Q: What chemical problem does a binder face on the pEK499-p136 HEPN domain-containing protein from bacteria?

A: The site is mostly helical, with hydrophobic patches set among acidic and basic side chains. A binder has to cover the patches while accommodating the charges around them. All structures and outcomes here are model-based predictions, with no experimental test behind them.

Q: The target sequence is: MLPDEEKTLEIARRTRKNLDFIYAQKAAGSDVEEFTHLLNSMLGMVICLREEYFKGTSVTWEDVQVAGLSPVEIISSPPTDASPSLKQHQSFNQLISCIRHAFAHNNFELLGDSENRITGIKVWNIGYRKENEPENREWEAIITEQQLKDLAYLFINYVENQFGRPSAALPRSHRTAQSPAPRRS

The starting design, a two-helix minibinder of 71 residues, is: GDSDDSEELIKALEKMFEDMQAEFEDILAFVLANSDDDDEDAEEDVMMVKNMMKNMPKMMKKMMEIIKKKS

The two are predicted to dock like this:
Amino acid sequence: MLPDEEKTLEIARRTRKNLDFIYAQKAAGSDVEEFTHLLNSMLGMVICLREEYFKGTSVTWEDVQVAGLSPVEIISSPPTDASPSLKQHQSFNQLISCIRHAFAHNNFELLGDSENRITGIKVWNIGYRKENEPENREWEAIITEQQLKDLAYLFINYVENQFGRPSAALPRSHRTAQSPAPRRS
Amino acid sequence: GDSDDSEELIKALEKMFEDMQAEFEDILAFVLANSDDDDEDAEEDVMMVKNMMKNMPKMMKKMMEIIKKKS
Repeated sequence: MLPDEEKTLEIARRTRKNLDFIYAQKAAGSDVEEFTHLLNSMLGMVICLREEYFKGTSVTWEDVQVAGLSPVEIISSPPTDASPSLKQHQSFNQLISCIRHAFAHNNFELLGDSENRITGIKVWNIGYRKENEPENREWEAIITEQQLKDLAYLFINYVENQFGRPSAALPRSHRTAQSPAPRRS
Repeated sequence: GDSDDSEELIKALEKMFEDMQAEFEDILAFVLANSDDDDEDAEEDVMMVKNMMKNMPKMMKKMMEIIKKKS
């Protein structure tokens, strides 16, 4: 296993452990910041999974299905005509790149319900614009909390499936962190 | 008894945030070690990691305040 793959696997395992913990505490009635933690966890996994950092590794729609999860449905707004490479269904990596760019540039808005609970996030990409032109949202999507959660565990599962099945030198934490422990539906 | 549950939760949250801090530091080191100047995605990764690290202490402080109120 390459050193970068070993580090990525460690990050994925810690991320799973921490996500399992925070959602267990939410289900137990603690007022924790589960959405902010989920968002940070998802972004961390996205960075670790980018093809540049995995060198020839990419997540495809087929990989998502083989890992046992259906693709998360991303609700999208109509694309602008300014960025044809940002079509939201051409590849999973392109979709993830659009989401990543939105977060990196602070182009997101938290969505809430009538009880001020965060239910999801709106994300967008700004296209090229000339001087004095207004902002152009060339790509826009609404991602629910459940979709973000599904994405985070998808990435964790993908990393553990690609790098984590040990046949020789097991990291000491790998085998003990396999059990999910959800307490509420 | 009853204060033990809050103390256990506080300790578990502190450990979780220590793990997350180390995770963010590992991610930042990973991005810096593998980025070139011709990669705009790497600049965006650095921005995201900096935002994550800035938000983590705020989240930890808020959670600790909520739990201490309940104890």

Each round alters the parent sequence, the best binder so far. What does Glu23→Gln + Met56→Phe do?

A: The prediction is essentially unchanged, so the parent stays. Gln23, in the first helix, keeps glutamate's contact with target Ile11 and hydrogen bond to Thr15, and adds contact with Arg14. In the second helix, Phe56 only grazes target Asn40, as methionine does.

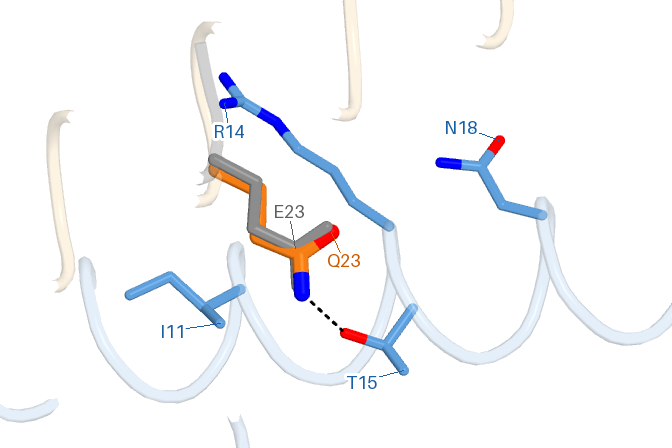
Glu23→Gln near target Ile11, Arg14, Thr15 and Asn18, with the old side chain gray, the new one orange and target residues blue. In every panel, a dashed line is a polar contact in that particular model; the text counts only contacts that most of the models share.

Q: And Glu23→Gln + Glu44→Arg?

A: It comes out behind in the prediction, with no reliable placement on the target. In the parent's second helix, Glu44 hydrogen-bonds to target His101 and His105. Putting a positive charge there, near target Arg100, is the likelier problem, since Gln23 is tolerated in the previous pair.

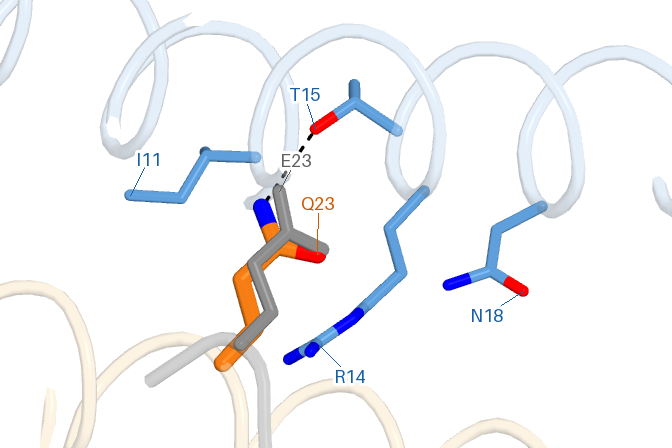
Glu23→Gln with target Ile11, Arg14, Thr15 and Asn18.

Q: What about Val49→Thr?

A: This is a predicted loss, and the binding geometry becomes uncertain. Val49, in the second helix, hardly reaches target Ile47, so its contacts explain little. Threonine's hydroxyl might disturb the binder's own packing.

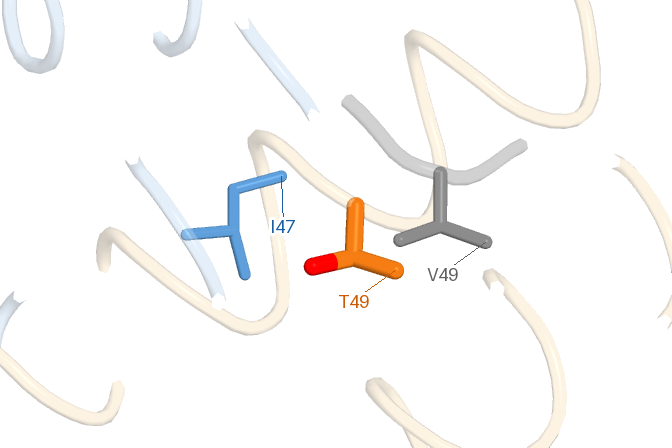
Val49→Thr beside target Ile47.

Q: How does Leu9→Thr + Glu44→Lys fare?

A: The pair comes out behind in the prediction, without a dependable pose. It replaces a first-helix leucine that rests on target Gln25, and again reverses the charge facing target His101 and His105. Either substitution could be responsible.

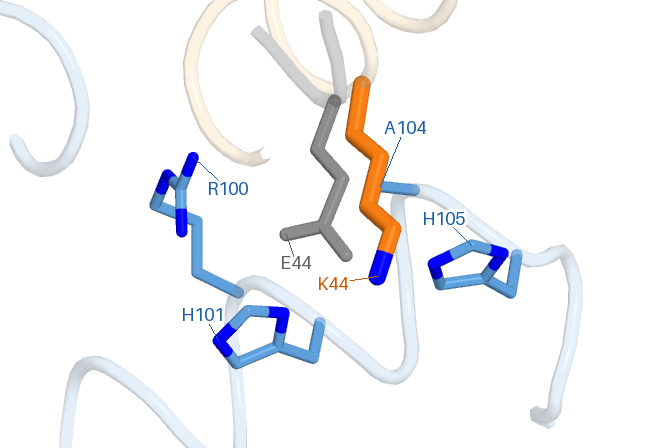
Glu44→Lys, overlaid on the parent's pose, with target Arg100, His101, Ala104 and His105.

Q: What happens with Asp45→Trp + Lys62→Gly?

A: The result is a predicted loss, with no convincing complex. In the parent's second helix, Asp45 forms salt bridges with target Arg50 and Arg100, and Lys62 with target Glu33. Neither replacement can do that, and glycine also tends to weaken helices, but the effects cannot be separated.

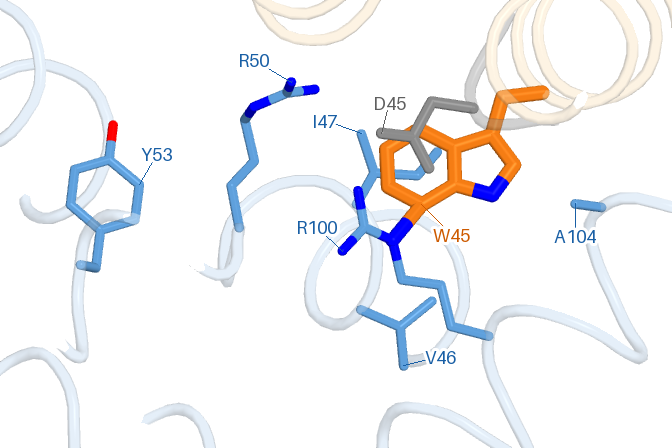
Asp45→Trp among target Ile47, Arg50, Tyr53, Arg100 and Ala104.

Q: And Asp19→Thr?

A: It comes out behind in the prediction, and its position on the target is unresolved. Asp19 only brushes target Arg14 and Asn18, so lost contacts are a poor explanation. Threonine branches close to the backbone, which may suit this part of the first helix badly.

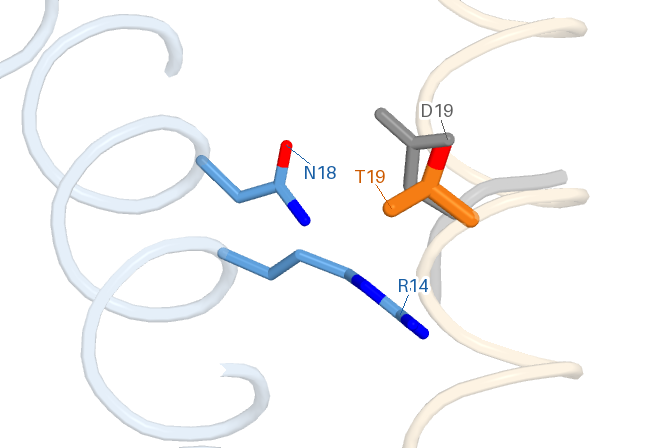
Asp19→Thr, overlaid on the parent's pose, near target Arg14 and Asn18.

Q: What does Glu23→Asn do?

A: It brings a predicted gain and enters the parent sequence. Asn23 keeps the hydrogen bond to target Thr15 and adds others to Arg14 and the backbone of Ile11. Glutamine adds no such bonds, so the shorter reach probably positions the amide better. Elsewhere, binder Phe17 meets target His37 and binder Asp19 pairs with target Lys17, while binder Glu44 loses its bond to target His101.

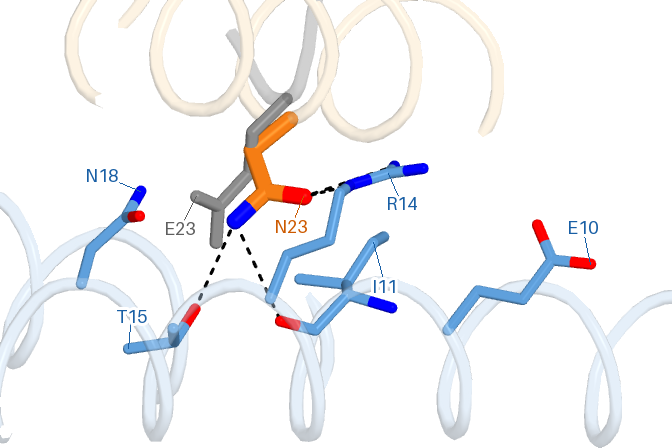
Glu23→Asn with target Glu10, Ile11, Arg14, Thr15 and Asn18.

Q: What about Glu44→Asp?

A: The prediction stays level, and Glu44 is retained. In this parent, glutamate forms a salt bridge with target Arg100 and a hydrogen bond to His105. Aspartate gives those up for a hydrogen bond to His101 and still touches Ala104, so either acid seems able to find a partner here.

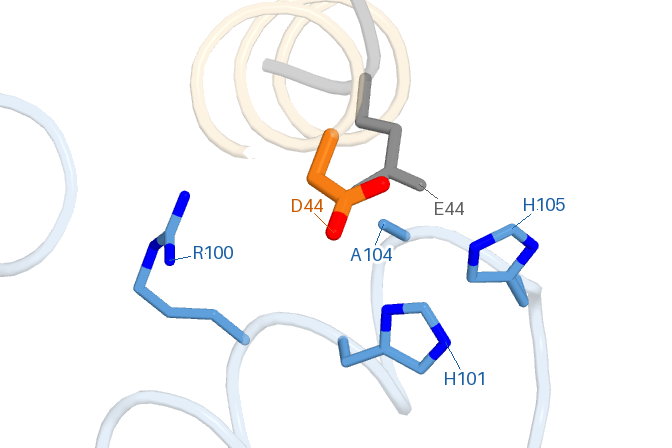
Glu44→Asp with target Arg100, His101, Ala104 and His105.

Q: How does Asp19→Asn fare?

A: It comes out ahead in the prediction and is carried forward. The salt bridge to target Lys17 gives way to a hydrogen bond with target Asn18. An amide can both donate and accept hydrogen bonds, which may make it a better match for this neutral neighbour.

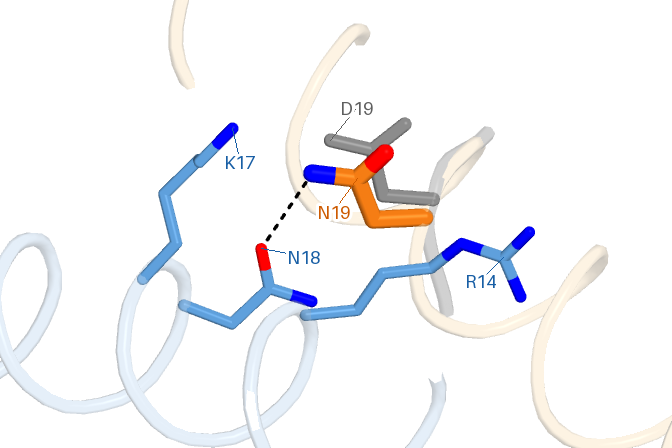
Asp19→Asn near target Arg14, Lys17 and Asn18.

Q: And Ile66→Val?

A: There is no clear predicted change, so isoleucine stays. Both side chains, near the end of the second helix, lie against target Asp31, and the extra carbon appears to matter little.

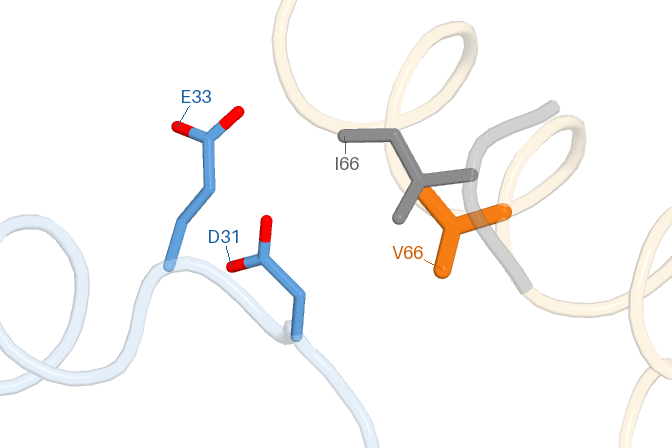
Ile66→Val near target Asp31 and Glu33.

Q: What happens with Ala42→Tyr?

A: That gives a predicted loss. At this position early in the second helix, both alanine and tyrosine only skim target Arg50. The ring adds bulk without new contacts, though that alone does not explain the decline.

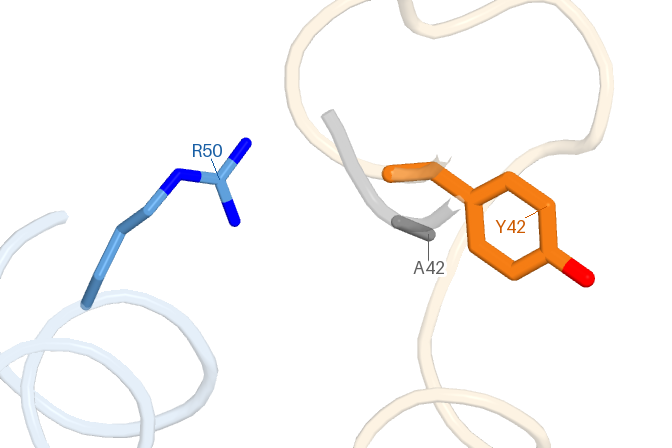
Ala42→Tyr beside target Arg50.

Q: What does Phe30→Leu do?

A: It produces a large predicted gain and joins the parent sequence. Late in the first helix, phenylalanine touches target Asp4 and Tyr53, whereas leucine sits against Asp4 and Lys7. Binder Asn34 also gains a hydrogen bond to target Asp4. The smaller side chain may let this end of the helix settle more comfortably.

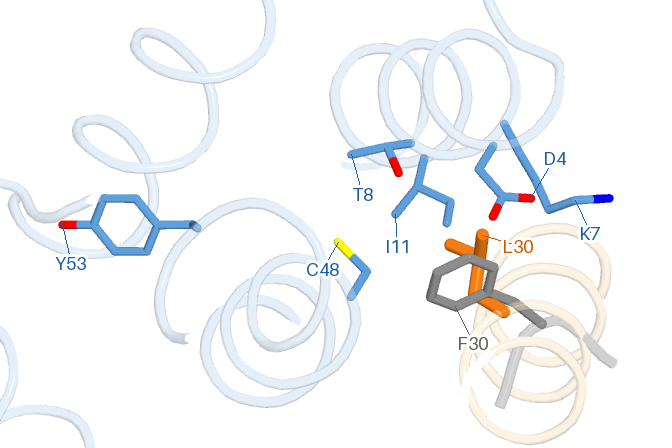
Phe30→Leu among target Asp4, Lys7, Ile11, Cys48 and Tyr53.

Q: What about Asn19→Thr?

A: The variant comes out behind in the prediction. Threonine touches target Arg14 and Asn18 but lacks asparagine's hydrogen bond to Asn18, and binder Ala22 loses contact with target Arg14. Since threonine also trails aspartate here, its branched shape may be part of the cost.

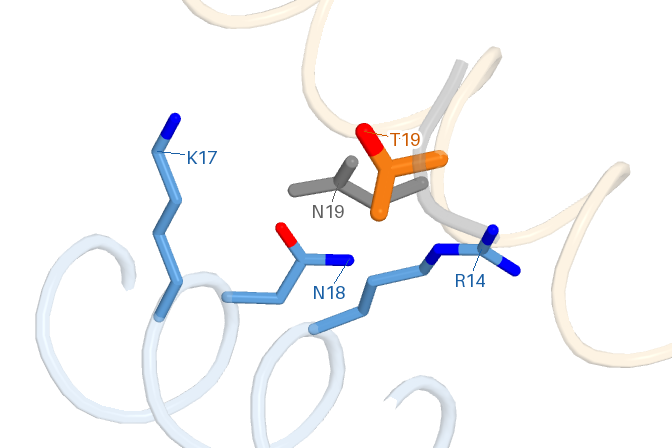
Asn19→Thr near target Arg14, Lys17 and Asn18.

Q: And Met48→Ile?

A: It ties with the parent in the prediction and is not adopted. From the second helix, methionine covers target Ile47, Phe103 and Ala104, and isoleucine adds Leu43 and Arg100. This largely hydrophobic patch seems to accept either shape.

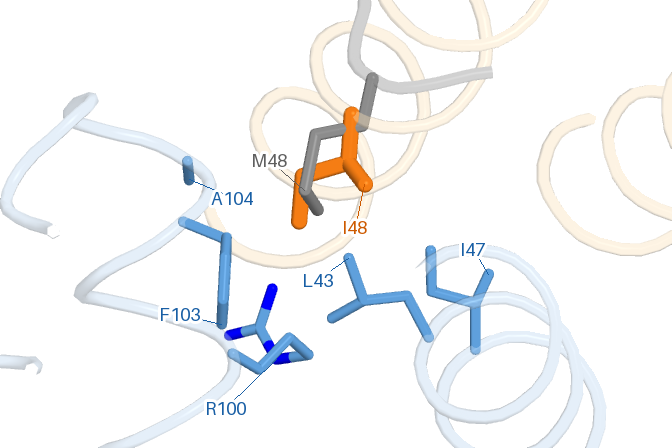
Met48→Ile with target Leu43, Ile47, Arg100, Phe103 and Ala104.

Q: How does Glu44→Pro + Met52→Leu fare?

A: It comes out far behind in the prediction. Pro44 still touches target Ala104 but loses the salt bridge to Arg100 and the hydrogen bond to His105. Further along the second helix, Leu52 keeps target Asn40 but lets go of Leu43. Binder Met16 and Met20 also lose target His37. Proline lacks the backbone NH that a helix uses and could distort the fit, though neither substitution is isolated.

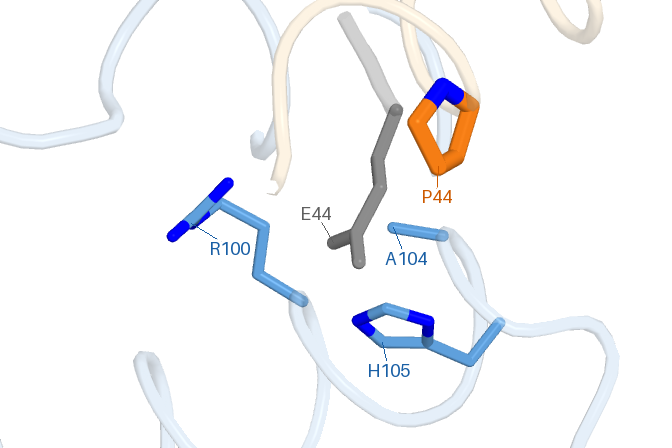
Glu44→Pro with target Arg100, Ala104 and His105.

Q: What happens with Leu13→Tyr + Ile66→Lys?

A: Together they make a predicted gain, and both are kept. Tyr13, in the first helix, preserves leucine's contact with target Phe21 and adds a hydrogen bond to Gln25. Lys66 stays against target Asp31 and now forms salt bridges with it and Glu33. Both suit their surroundings chemically, but the credit cannot be divided.

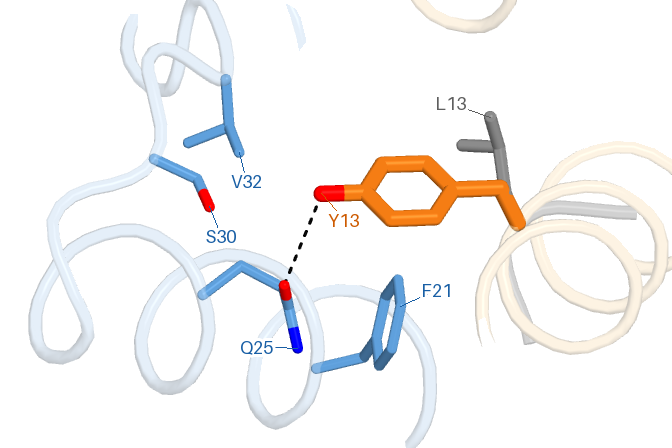
Leu13→Tyr near target Phe21, Gln25, Ser30 and Val32.

Q: And Leu9→Ile + Lys66→Ala?

A: The predicted result is about even, so the parent stands. Position 9 goes from faint contact with target Gln25 to nothing steady. Ala66 drops both salt bridges, while binder Met59 and Met63 pick up target Glu33. Those bridges therefore look dispensable, at least in this combination.

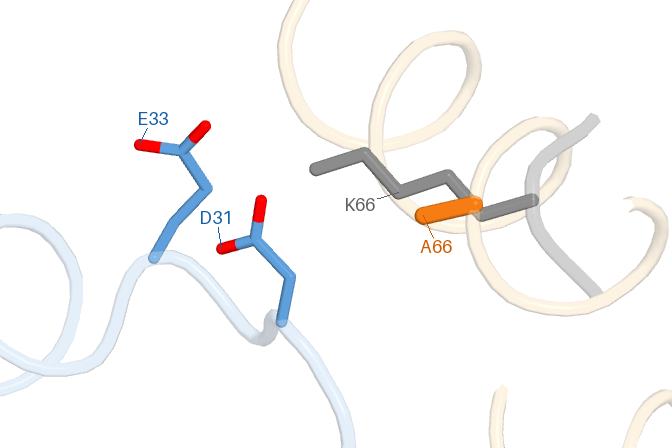
Lys66→Ala near target Asp31 and Glu33.

Q: What does Met16→Leu do?

A: It makes little predicted difference, and methionine stays. In the first helix, Leu16 keeps the backbone hydrogen bond to target Asn18 and still covers Phe21 and Ile22, but no longer reaches His37. Binder Tyr13 loses its bond to target Gln25, and binder Asp39 regains a salt bridge with target Arg50, so the changes may offset one another.

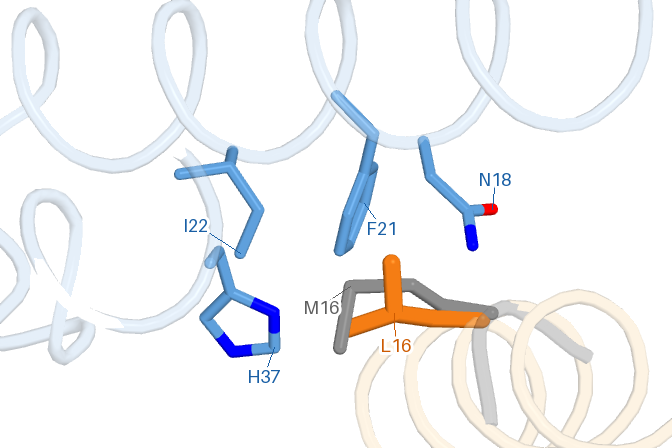
Met16→Leu with target Asn18, Phe21, Ile22 and His37.

Q: Which design is best overall?

A: The one carrying Leu13→Tyr + Asp19→Asn + Glu23→Asn + Phe30→Leu + Ile66→Lys. It comes out far ahead of the start in the prediction, with a confidently modelled interface.

Its sequence is: GDSDDSEELIKAYEKMFENMQANFEDILALVLANSDDDDEDAEEDVMMVKNMMKNMPKMMKKMMEKIKKKS

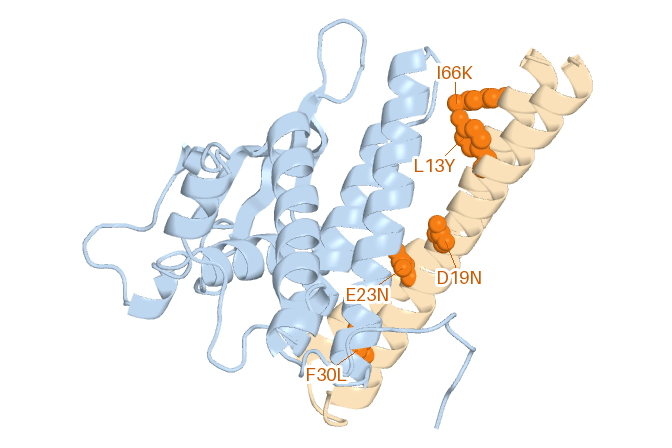
The final complex, with the target pale blue, the binder pale orange and the side chains that differ from the start as orange spheres.

Q: What does this target want from a binder?

A: The predictions favor hydrophobic cover with well-placed polar groups. On the first helix, binder Tyr13 and Met16 cover target Phe21, Phe17 and Met20 meet target His37, and Ile27 lies on target Ile11 and Ile47. Asparagines at binder positions 19 and 23 hydrogen-bond along the target's Ile11 to Asn18 stretch, and binder Asp26 pairs with target Lys7 and Arg14. Leucine in place of phenylalanine at position 30 gives the largest predicted gain.

On the second helix, methionine or isoleucine at 48 suits the target's Ile47 and Phe103 patch. Binder acids at 41, 44 and 45 face target Arg100, with Asp45 also reaching Arg50. Binder Lys62 and Lys66 complement the target's acidic loop, though position 66 is tolerant.

The predictions argue against threonine at binder position 19 or 49 and tyrosine at 42. With less certainty, because these appear only in pairs, they also discourage a basic residue or proline at 44, and replacing Asp45 and Lys62 with tryptophan and glycine.